Side-chain replacements in a nanobody designed against a Mesorhizobium protein

The target was an extensin-like C-terminal domain-containing protein from an unclassified Mesorhizobium.

Target sequence, possibly a single domain: MACRSRLRARGVEFTEHAPVSDPTGCSVPHPLTVRSLGPGVELSPAAVLNCATAEAAAKLTAEVIAPAAKSILGSELVAIGNSSAYVCRPRNGTTKLSEHAFGNALDIGSFSLADGRSIAVTATSAPKDADFLARVRMTACGPFKTVLGPGTDADHAQHFHLDLAHRRSGATYCR

Starting nanobody, numbered sequentially like the target: EVQLVESGGGVVQPGGSLRLSCVASRINVSLSVMAWYRQTPGNQRDWLATILRNGKKLYADSVKGRFTVSRDNAKNTVYLQMNSLRPEDTALYYCRDILGNYWGQGTLVTVSS

A model of the two together, with the target as the first chain:
């Protein structure tokens, strides 16, 4: 309730829908379908997230991603490419459910700019694109508790994985 | 299928004005990020202006103050008002749905005395 009000105050566009669950343990009791992470910034395709993850993503967008696009890339951010959000599956090579199974993770594959550029998340980018991607990745750690991306492993070569996994003492895992 | 059809190009003297139109079908311009580009022979398309879903307008430095992007949601149309035209504004002008990556076929603007 309070979280959804804060999202609306940020200009996040979302709809609420019925709980999502699966016998394997996947669950999002109060799922949101998020279409925008702030005024003029589309999340494409729309993502199913819990409210805390949507709020963390919207805050990162407003405070880091959008300003960095302007200062480093010289153009306004108009969309964030959703590579994955809610998915009911275990983590690779385990029986443990992914944070995606709780609407608690967002994978970002690209950033779209007002001048029509699309900045793909990758290890091999032009210098200014690389500076932008590094700024986003570095500053995502803390607001998100898990940050993975190119160079972490083969599974993260083409996106940032951001989640709010709980760890004792509030520790982060950012590689 | 999505179609974007530009019109309003023509021949105009330096210092003159033109208004380009881009009529969309099978998409809703009010829900899209729409942009204008131009292209001269042998060159890449240059970005000129973007209108966001929320109505915010953004411009390339080369046209800021002279060009205005706008839209009419009832007509599903995006406009480019071009004022104080110069010979270097001579180009084929395109509209684009940025996120859907749809382009029109273009309308020719020639600025000459």
């Amino acid at each position: 309730m309070a979280c959804r009000s804060r999202l609306r105050a940020r200009g996040v566009e979302f709809t609420e829908h019925a709980p999502v669950s699966d016998p394997t343990g996947c669950s999002v009791p109060h799922p949101l379908t998020v279409r925008s992470l702030g005024p003029g910034v589309e999340l494409s395709p729309a993502a199913v997230l819990n409210c805390a993850t949507a709020e963390a993503a919207a805050k990162l967008t407003a405070e880091v991603i959008a300003p960095a696009a302007k200062s480093i890339l010289g153009s306004e951010l108009v969309a964030i490419g959703n590579s994955s959000a809610y998915v009911c599956r275990p983590r690779n090579g385990t029986t443990k459910l992914s944070e995606h199974a709780f609407g608690n993770a967002l994978d970002i594959g690209s950033f779209s700019l007002a001048d029509g550029r699309s900045i793909a998340v990758t290890a091999t980018s032009a210098p200014k694109d690389a500076d932008f991607l590094a700024r986003v990745r570095m500053t995502a750690c803390g607001p998100f508790k898990t940050v993975l991306g190119p160079g972490t492993d083969a599974d993260h070569a083409q996106h940032f994985h951001l989640d709010l996994a709980h760890r004792r003492s509030g520790a982060t895992y950012c590689r | 299928e999505v179609q974007l059809v530009e019109s309003g190009g023509g021949v105009v003297q330096p210092g003159g004005s033109l208004r380009l139109s881009c009529v969309a079908s099978r998409i809703n311009v009010s829900l899209s990020v729409m942009a204008w580009y131009r292209q001269t022979p042998g060159n890449q398309r240059d970005w000129l202006a973007t209108i966001l879903r929320n109505g915010k307008k953004l411009y390339a430095d080369s046209v800021k103050g002279r060009f205005t992007v706008s839209r009419d949601n009832a007509k599903n149309t995006v406009y480019l008002q071009m004022n104080s035209l110069r010979p270097e504004d001579t180009a084929l002008y395109y509209c684009r749905d940025i996120l859907g990556n749809y382009w029109g076929q273009g309308t020719l603007v020639t600025v000459s005395s």

Nothing was assayed, and all structures and effects on binding are a model's predictions.

The first round tested R53H in CDR2, and the modelled interaction became much weaker. Binder Arg53 had formed salt bridges with target Glu13 and Glu42, whereas the histidine variant could not be placed reliably. Shorter and mostly uncharged, histidine probably could not serve these acids.

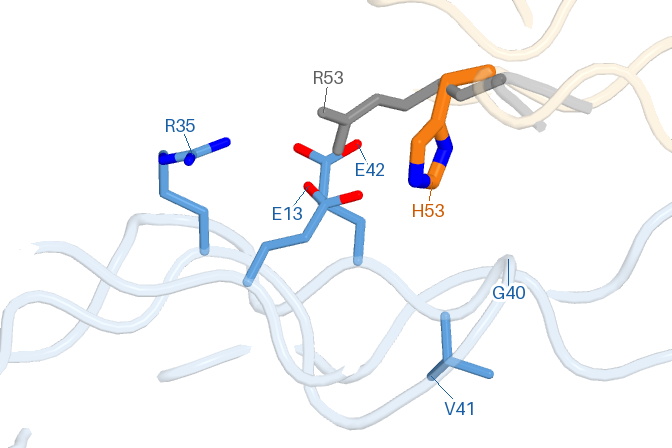
R53H near target Glu13, Arg35 and Glu42, with the old side chain gray, the new one orange and target residues blue. Each close-up shows one of several predicted models, with close polar atoms joined by dashes; some don't hold up in repeat predictions, and the text doesn't count them.

L99K, in CDR3, brought a large predicted loss. Binder Leu99 had rested against target Glu42 and Ala79, and with lysine the binding geometry became uncertain. Despite the nearby acid, the site seemed to suit a compact nonpolar group better than a charge.

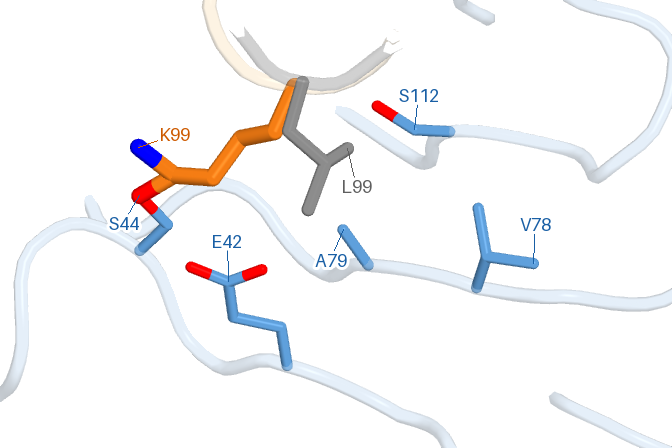
L99K with target Glu42, Ser44, Val78, Ala79 and Ser112.

Round three combined T50N and R96F, and was far inferior by the score. Binder Thr50 had hydrogen-bonded to the backbone of target Ala114, while Arg96 in CDR3 only grazed target Gly116. No dependable complex emerged, and the loss could not be assigned to either replacement.

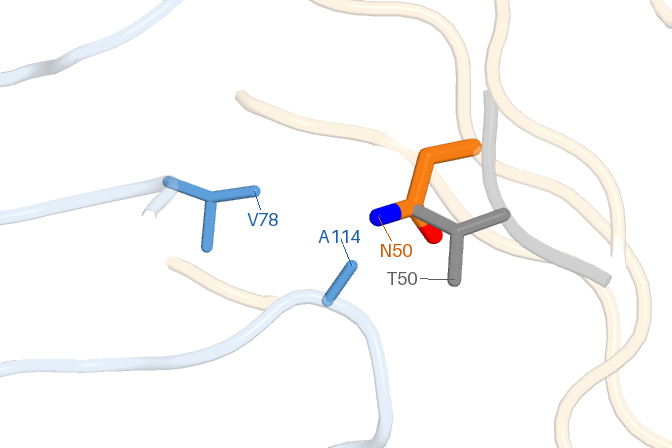
T50N with target Val78 and Ala114.

With V33R in CDR1, the nanobody was predicted to bind much more weakly. Binder Val33 had no persistent target contact, yet arginine left the docking unresolved. A long, charged side chain may have been hard to accommodate at the edge of the interface.

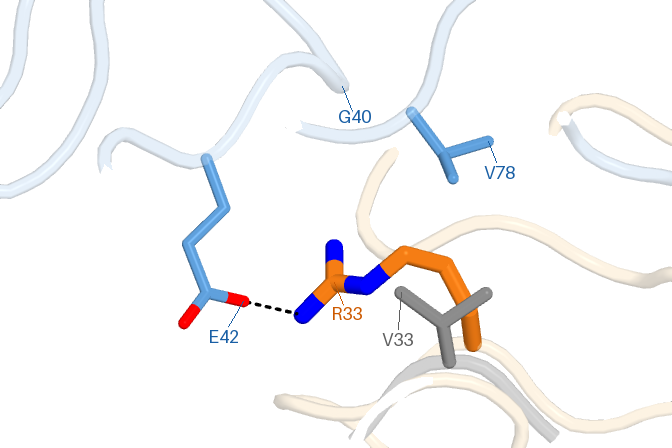
V33R with target Gly40, Glu42 and Val78.

L31E, also in CDR1, gave a predicted gain and became the current lead. Binder Leu31 had made no lasting contact, but glutamate formed a salt bridge with target Arg35. Binder Arg53 now also lay against Arg35, so the new acid may have both added an attraction and eased the repulsion between these arginines.

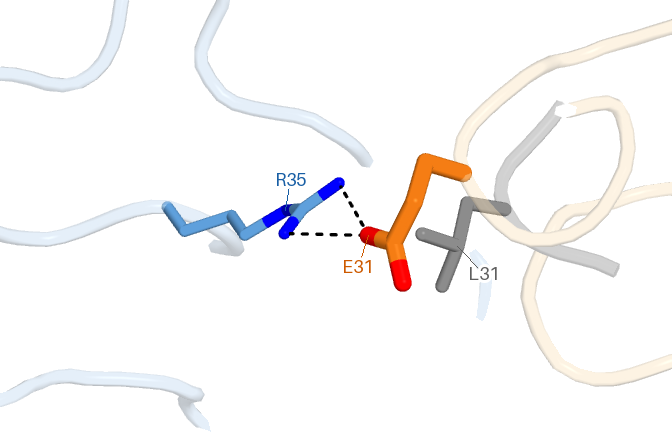
L31E with target Arg35.

In round six, R96H was predicted to be very harmful. In the current lead, binder Arg96 donated a hydrogen bond to the backbone of target Gly116. The histidine variant had no trustworthy placement, perhaps because the shorter side chain could not reach that backbone.

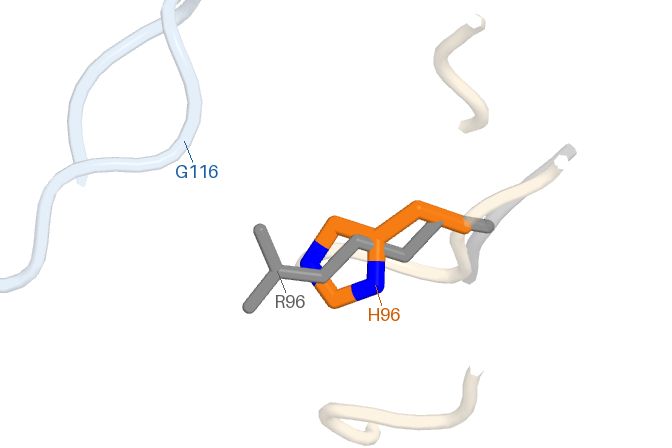
R96H with target Gly116.

The modelled interaction grew stronger with V33I and L58F together, and both were carried forward. Binder Val33 had by now brushed target Glu42 and Val78, and the larger isoleucine settled against Val78. In CDR2, Phe58 kept leucine's contact with target Glu76 and also reached Ala114. Added nonpolar contact plausibly outweighed the loss of binder Tyr37's hydrogen bond to the target Asp115 backbone and of Arg53's packing against Glu42. Neither replacement could be credited alone.

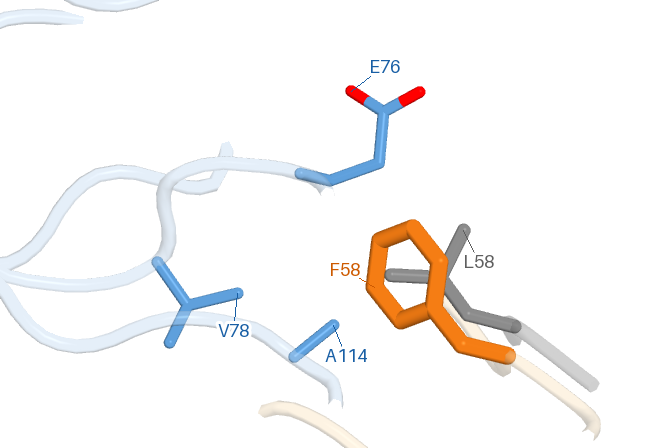
L58F with target Glu76, Val78 and Ala114.

N28I was superior by the score and joined the current lead. Neither asparagine nor isoleucine at this CDR1 position touched the target consistently, so the contacts did not explain the gain.

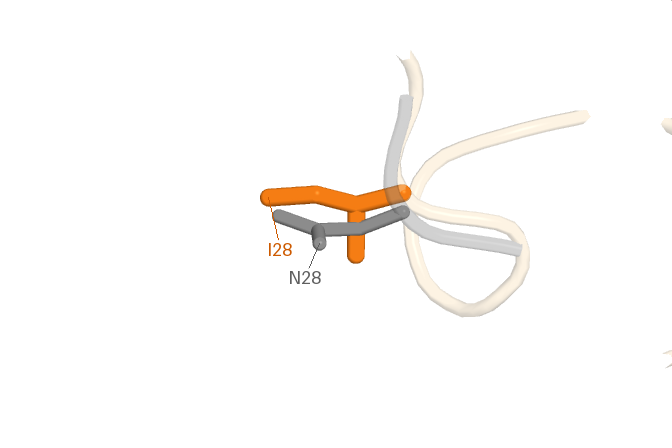
N28I, with no target residue close enough to be drawn.

Round nine introduced S32K, which was predicted to be harmless but brought no clear benefit, and serine was retained. Neither side chain at this CDR1 position engaged the target steadily, so the added charge apparently had no partner.

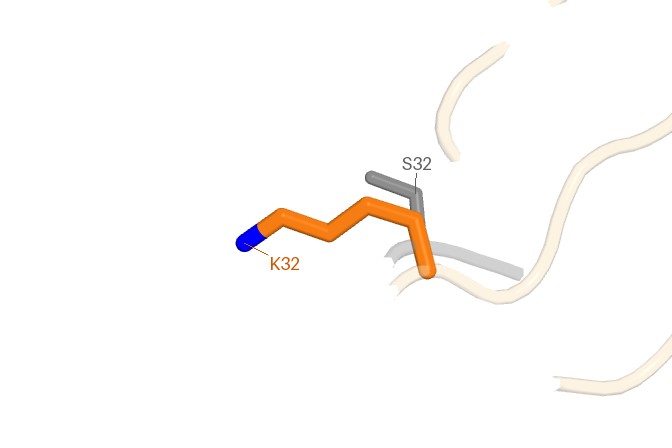
S32K, with no target residue near enough to appear.

R53V made the modelled interaction much weaker. Valine touched target Glu42 but could not replace arginine's salt bridges to Glu13 and Glu42, and the bridge from binder Glu31 to target Arg35 disappeared too. Removing the like-charge pairing with Arg35 evidently did not compensate for losing this network.

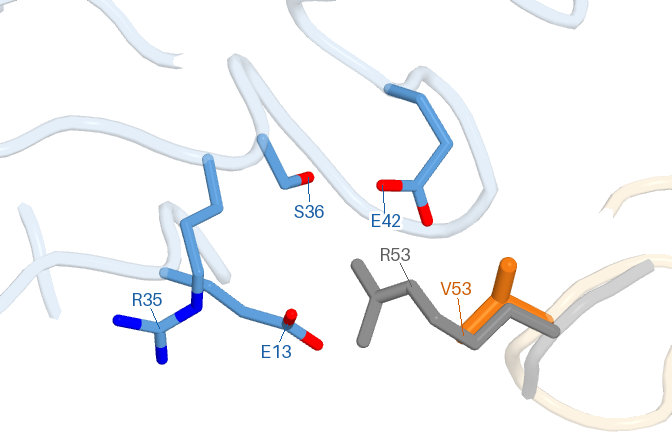
R53V with target Glu13, Arg35, Ser36 and Glu42.

A large predicted loss followed L99F. Binder Leu99 had sat against target Ala79, and the phenylalanine variant could not be docked with confidence. Taken with the lysine result, this suggested that nonpolar character was not enough and that leucine's size and shape mattered.

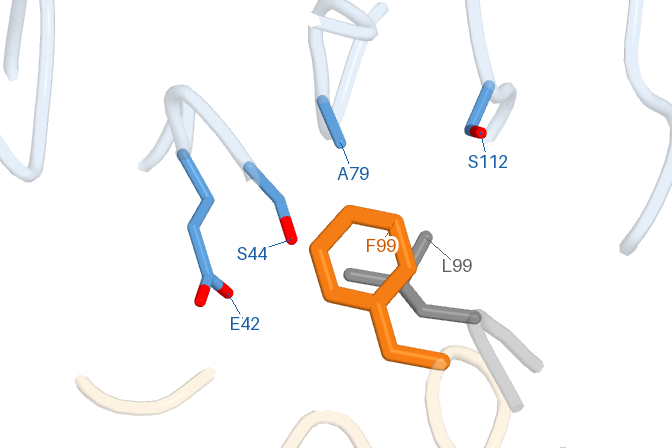
L99F with target Glu42, Ser44, Ala79 and Ser112.

In round twelve, R53K was predicted to bind far more weakly than the current lead. Lysine kept the salt bridge to target Glu13 and remained near the like charge of Arg35, but lost both the bridge to Glu42 and the packing against Arg35. Together with histidine and valine, it pointed to a need for arginine's broad, flat guanidinium group, which can span two acids.

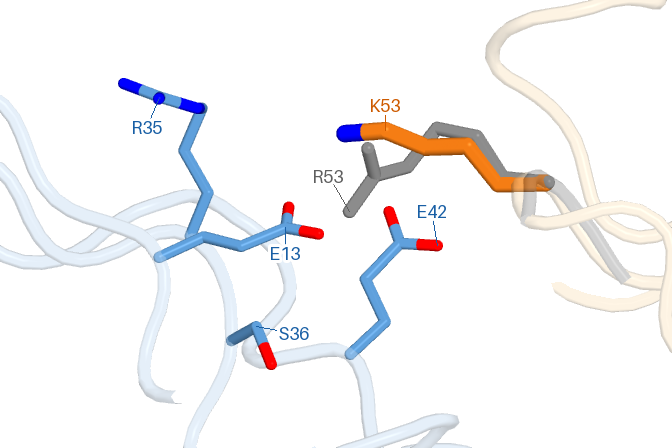
R53K with target Glu13, Arg35, Ser36 and Glu42.

The CDR2 pair T50F and N54F was far inferior by the score. Binder Thr50 had bonded to the target Ala114 backbone, and Asn54 had only skimmed target Pro39 and Gly40. The variant's position on the target was uncertain. Phenylalanine lacks threonine's hydroxyl and either ring might have caused crowding, but their effects were not separated.

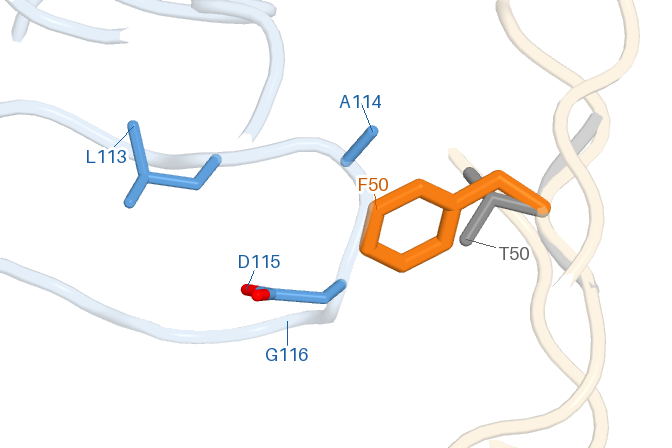
T50F with target Leu113, Ala114, Asp115 and Gly116, the variant laid onto the earlier design's pose.

F58I was predicted to be helpful and entered the current lead. Like phenylalanine, isoleucine contacted target Glu76 and Ala114. In addition, binder Lys56 gained a salt bridge to Glu76, and Arg53 again lay against target Glu42. The smaller, branched side chain may have preserved the contact surface while letting its CDR2 neighbours settle better.

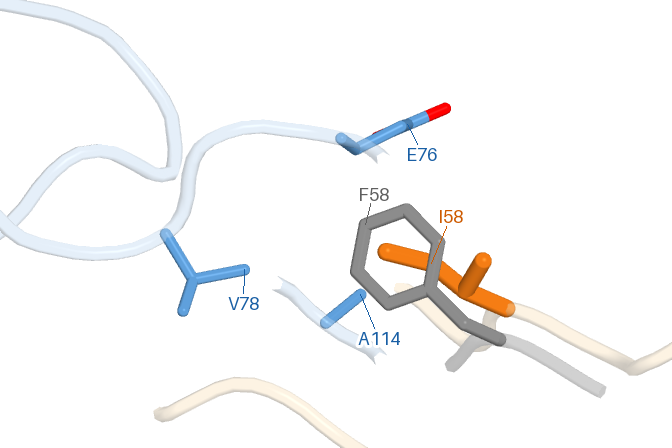
F58I with target Glu76, Val78 and Ala114.

Combining I33G with T50I weakened the modelled interaction greatly. Glycine removed the binder side chain that had met target Val78, and isoleucine, though branched like threonine, had no hydroxyl to offer the Ala114 backbone. No reliable arrangement was found, and either change could have been responsible.

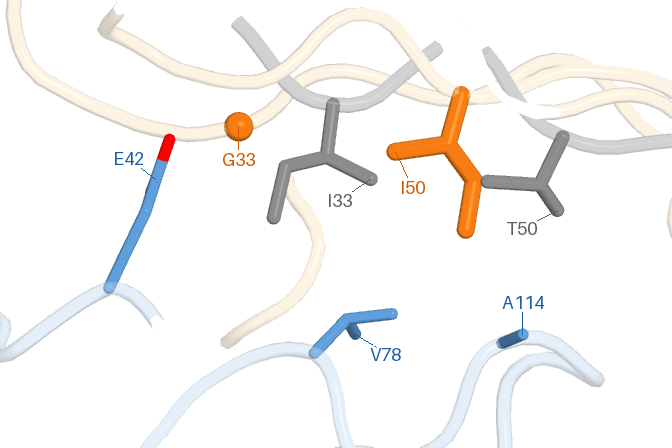
I33G and T50I with target Glu42, Val78 and Ala114.

In round sixteen, T50G produced a large predicted loss and left the complex poorly defined. Made alone, it showed that removing the side chain of binder Thr50 was enough to do so. Glycine could hardly crowd the target, which made the missing hydrogen bond to target Ala114 a likely cause, consistent with the earlier variants containing asparagine, phenylalanine or isoleucine here.

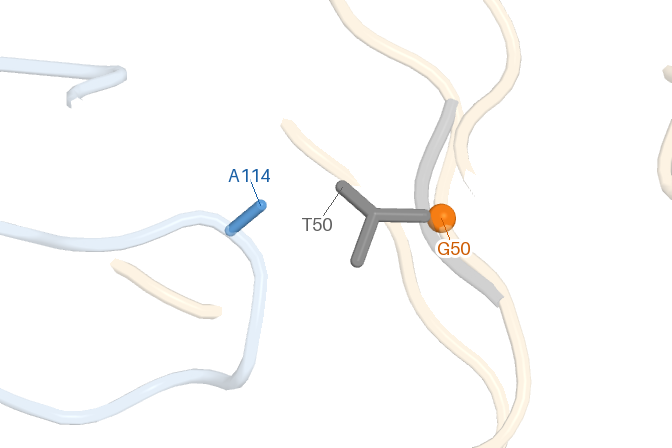
T50G with target Ala114, the variant laid onto the earlier design's pose.

The best design overall came from round fourteen and carried N28I, L31E, V33I and L58I. It was predicted to bind far more tightly than the starting nanobody, with a confidently modelled interface in which binder Tyr37 again bonded to the target Asp115 backbone.

Final sequence: EVQLVESGGGVVQPGGSLRLSCVASRIIVSESIMAWYRQTPGNQRDWLATILRNGKKIYADSVKGRFTVSRDNAKNTVYLQMNSLRPEDTALYYCRDILGNYWGQGTLVTVSS

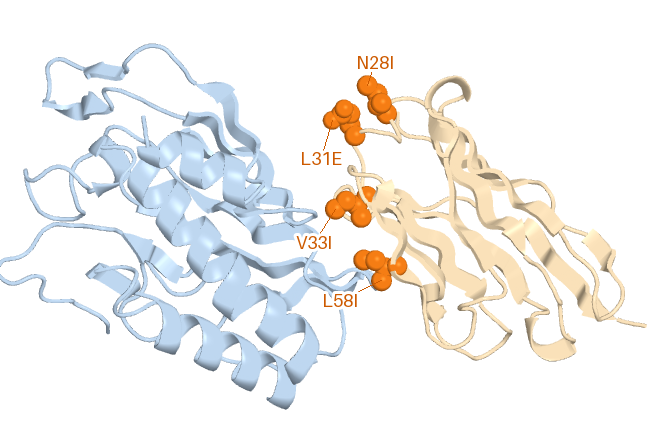
The whole final complex, with the target pale blue, the binder pale orange and side chains that differ from the start as orange spheres.

The predictions favored a binder that matched the charges on the target's strands, with arginine at position 53 spanning target Glu13 and Glu42, and glutamate at 31 pairing with target Arg35. Binder Lys56 added a bridge to target Glu76. Along the target backbone from Ala114 to Gly116, they favored keeping the hydrogen bonds from binder Thr50 and Arg96. Binder Tyr37, Trp47 and Ile98 also engaged this stretch, although none was varied.

Elsewhere, the predictions favored medium-sized aliphatic side chains: binder Ile33 and the untested Leu52 against target Val78, Ile58 against Glu76 and Ala114, and Leu99 against Ala79. Isoleucine was also preferred at binder position 28, for no evident reason. They argued against exchanging binder Arg53 even for lysine, removing Thr50's side chain, shortening Arg96 to histidine, placing arginine at 33, or putting lysine or phenylalanine at 99.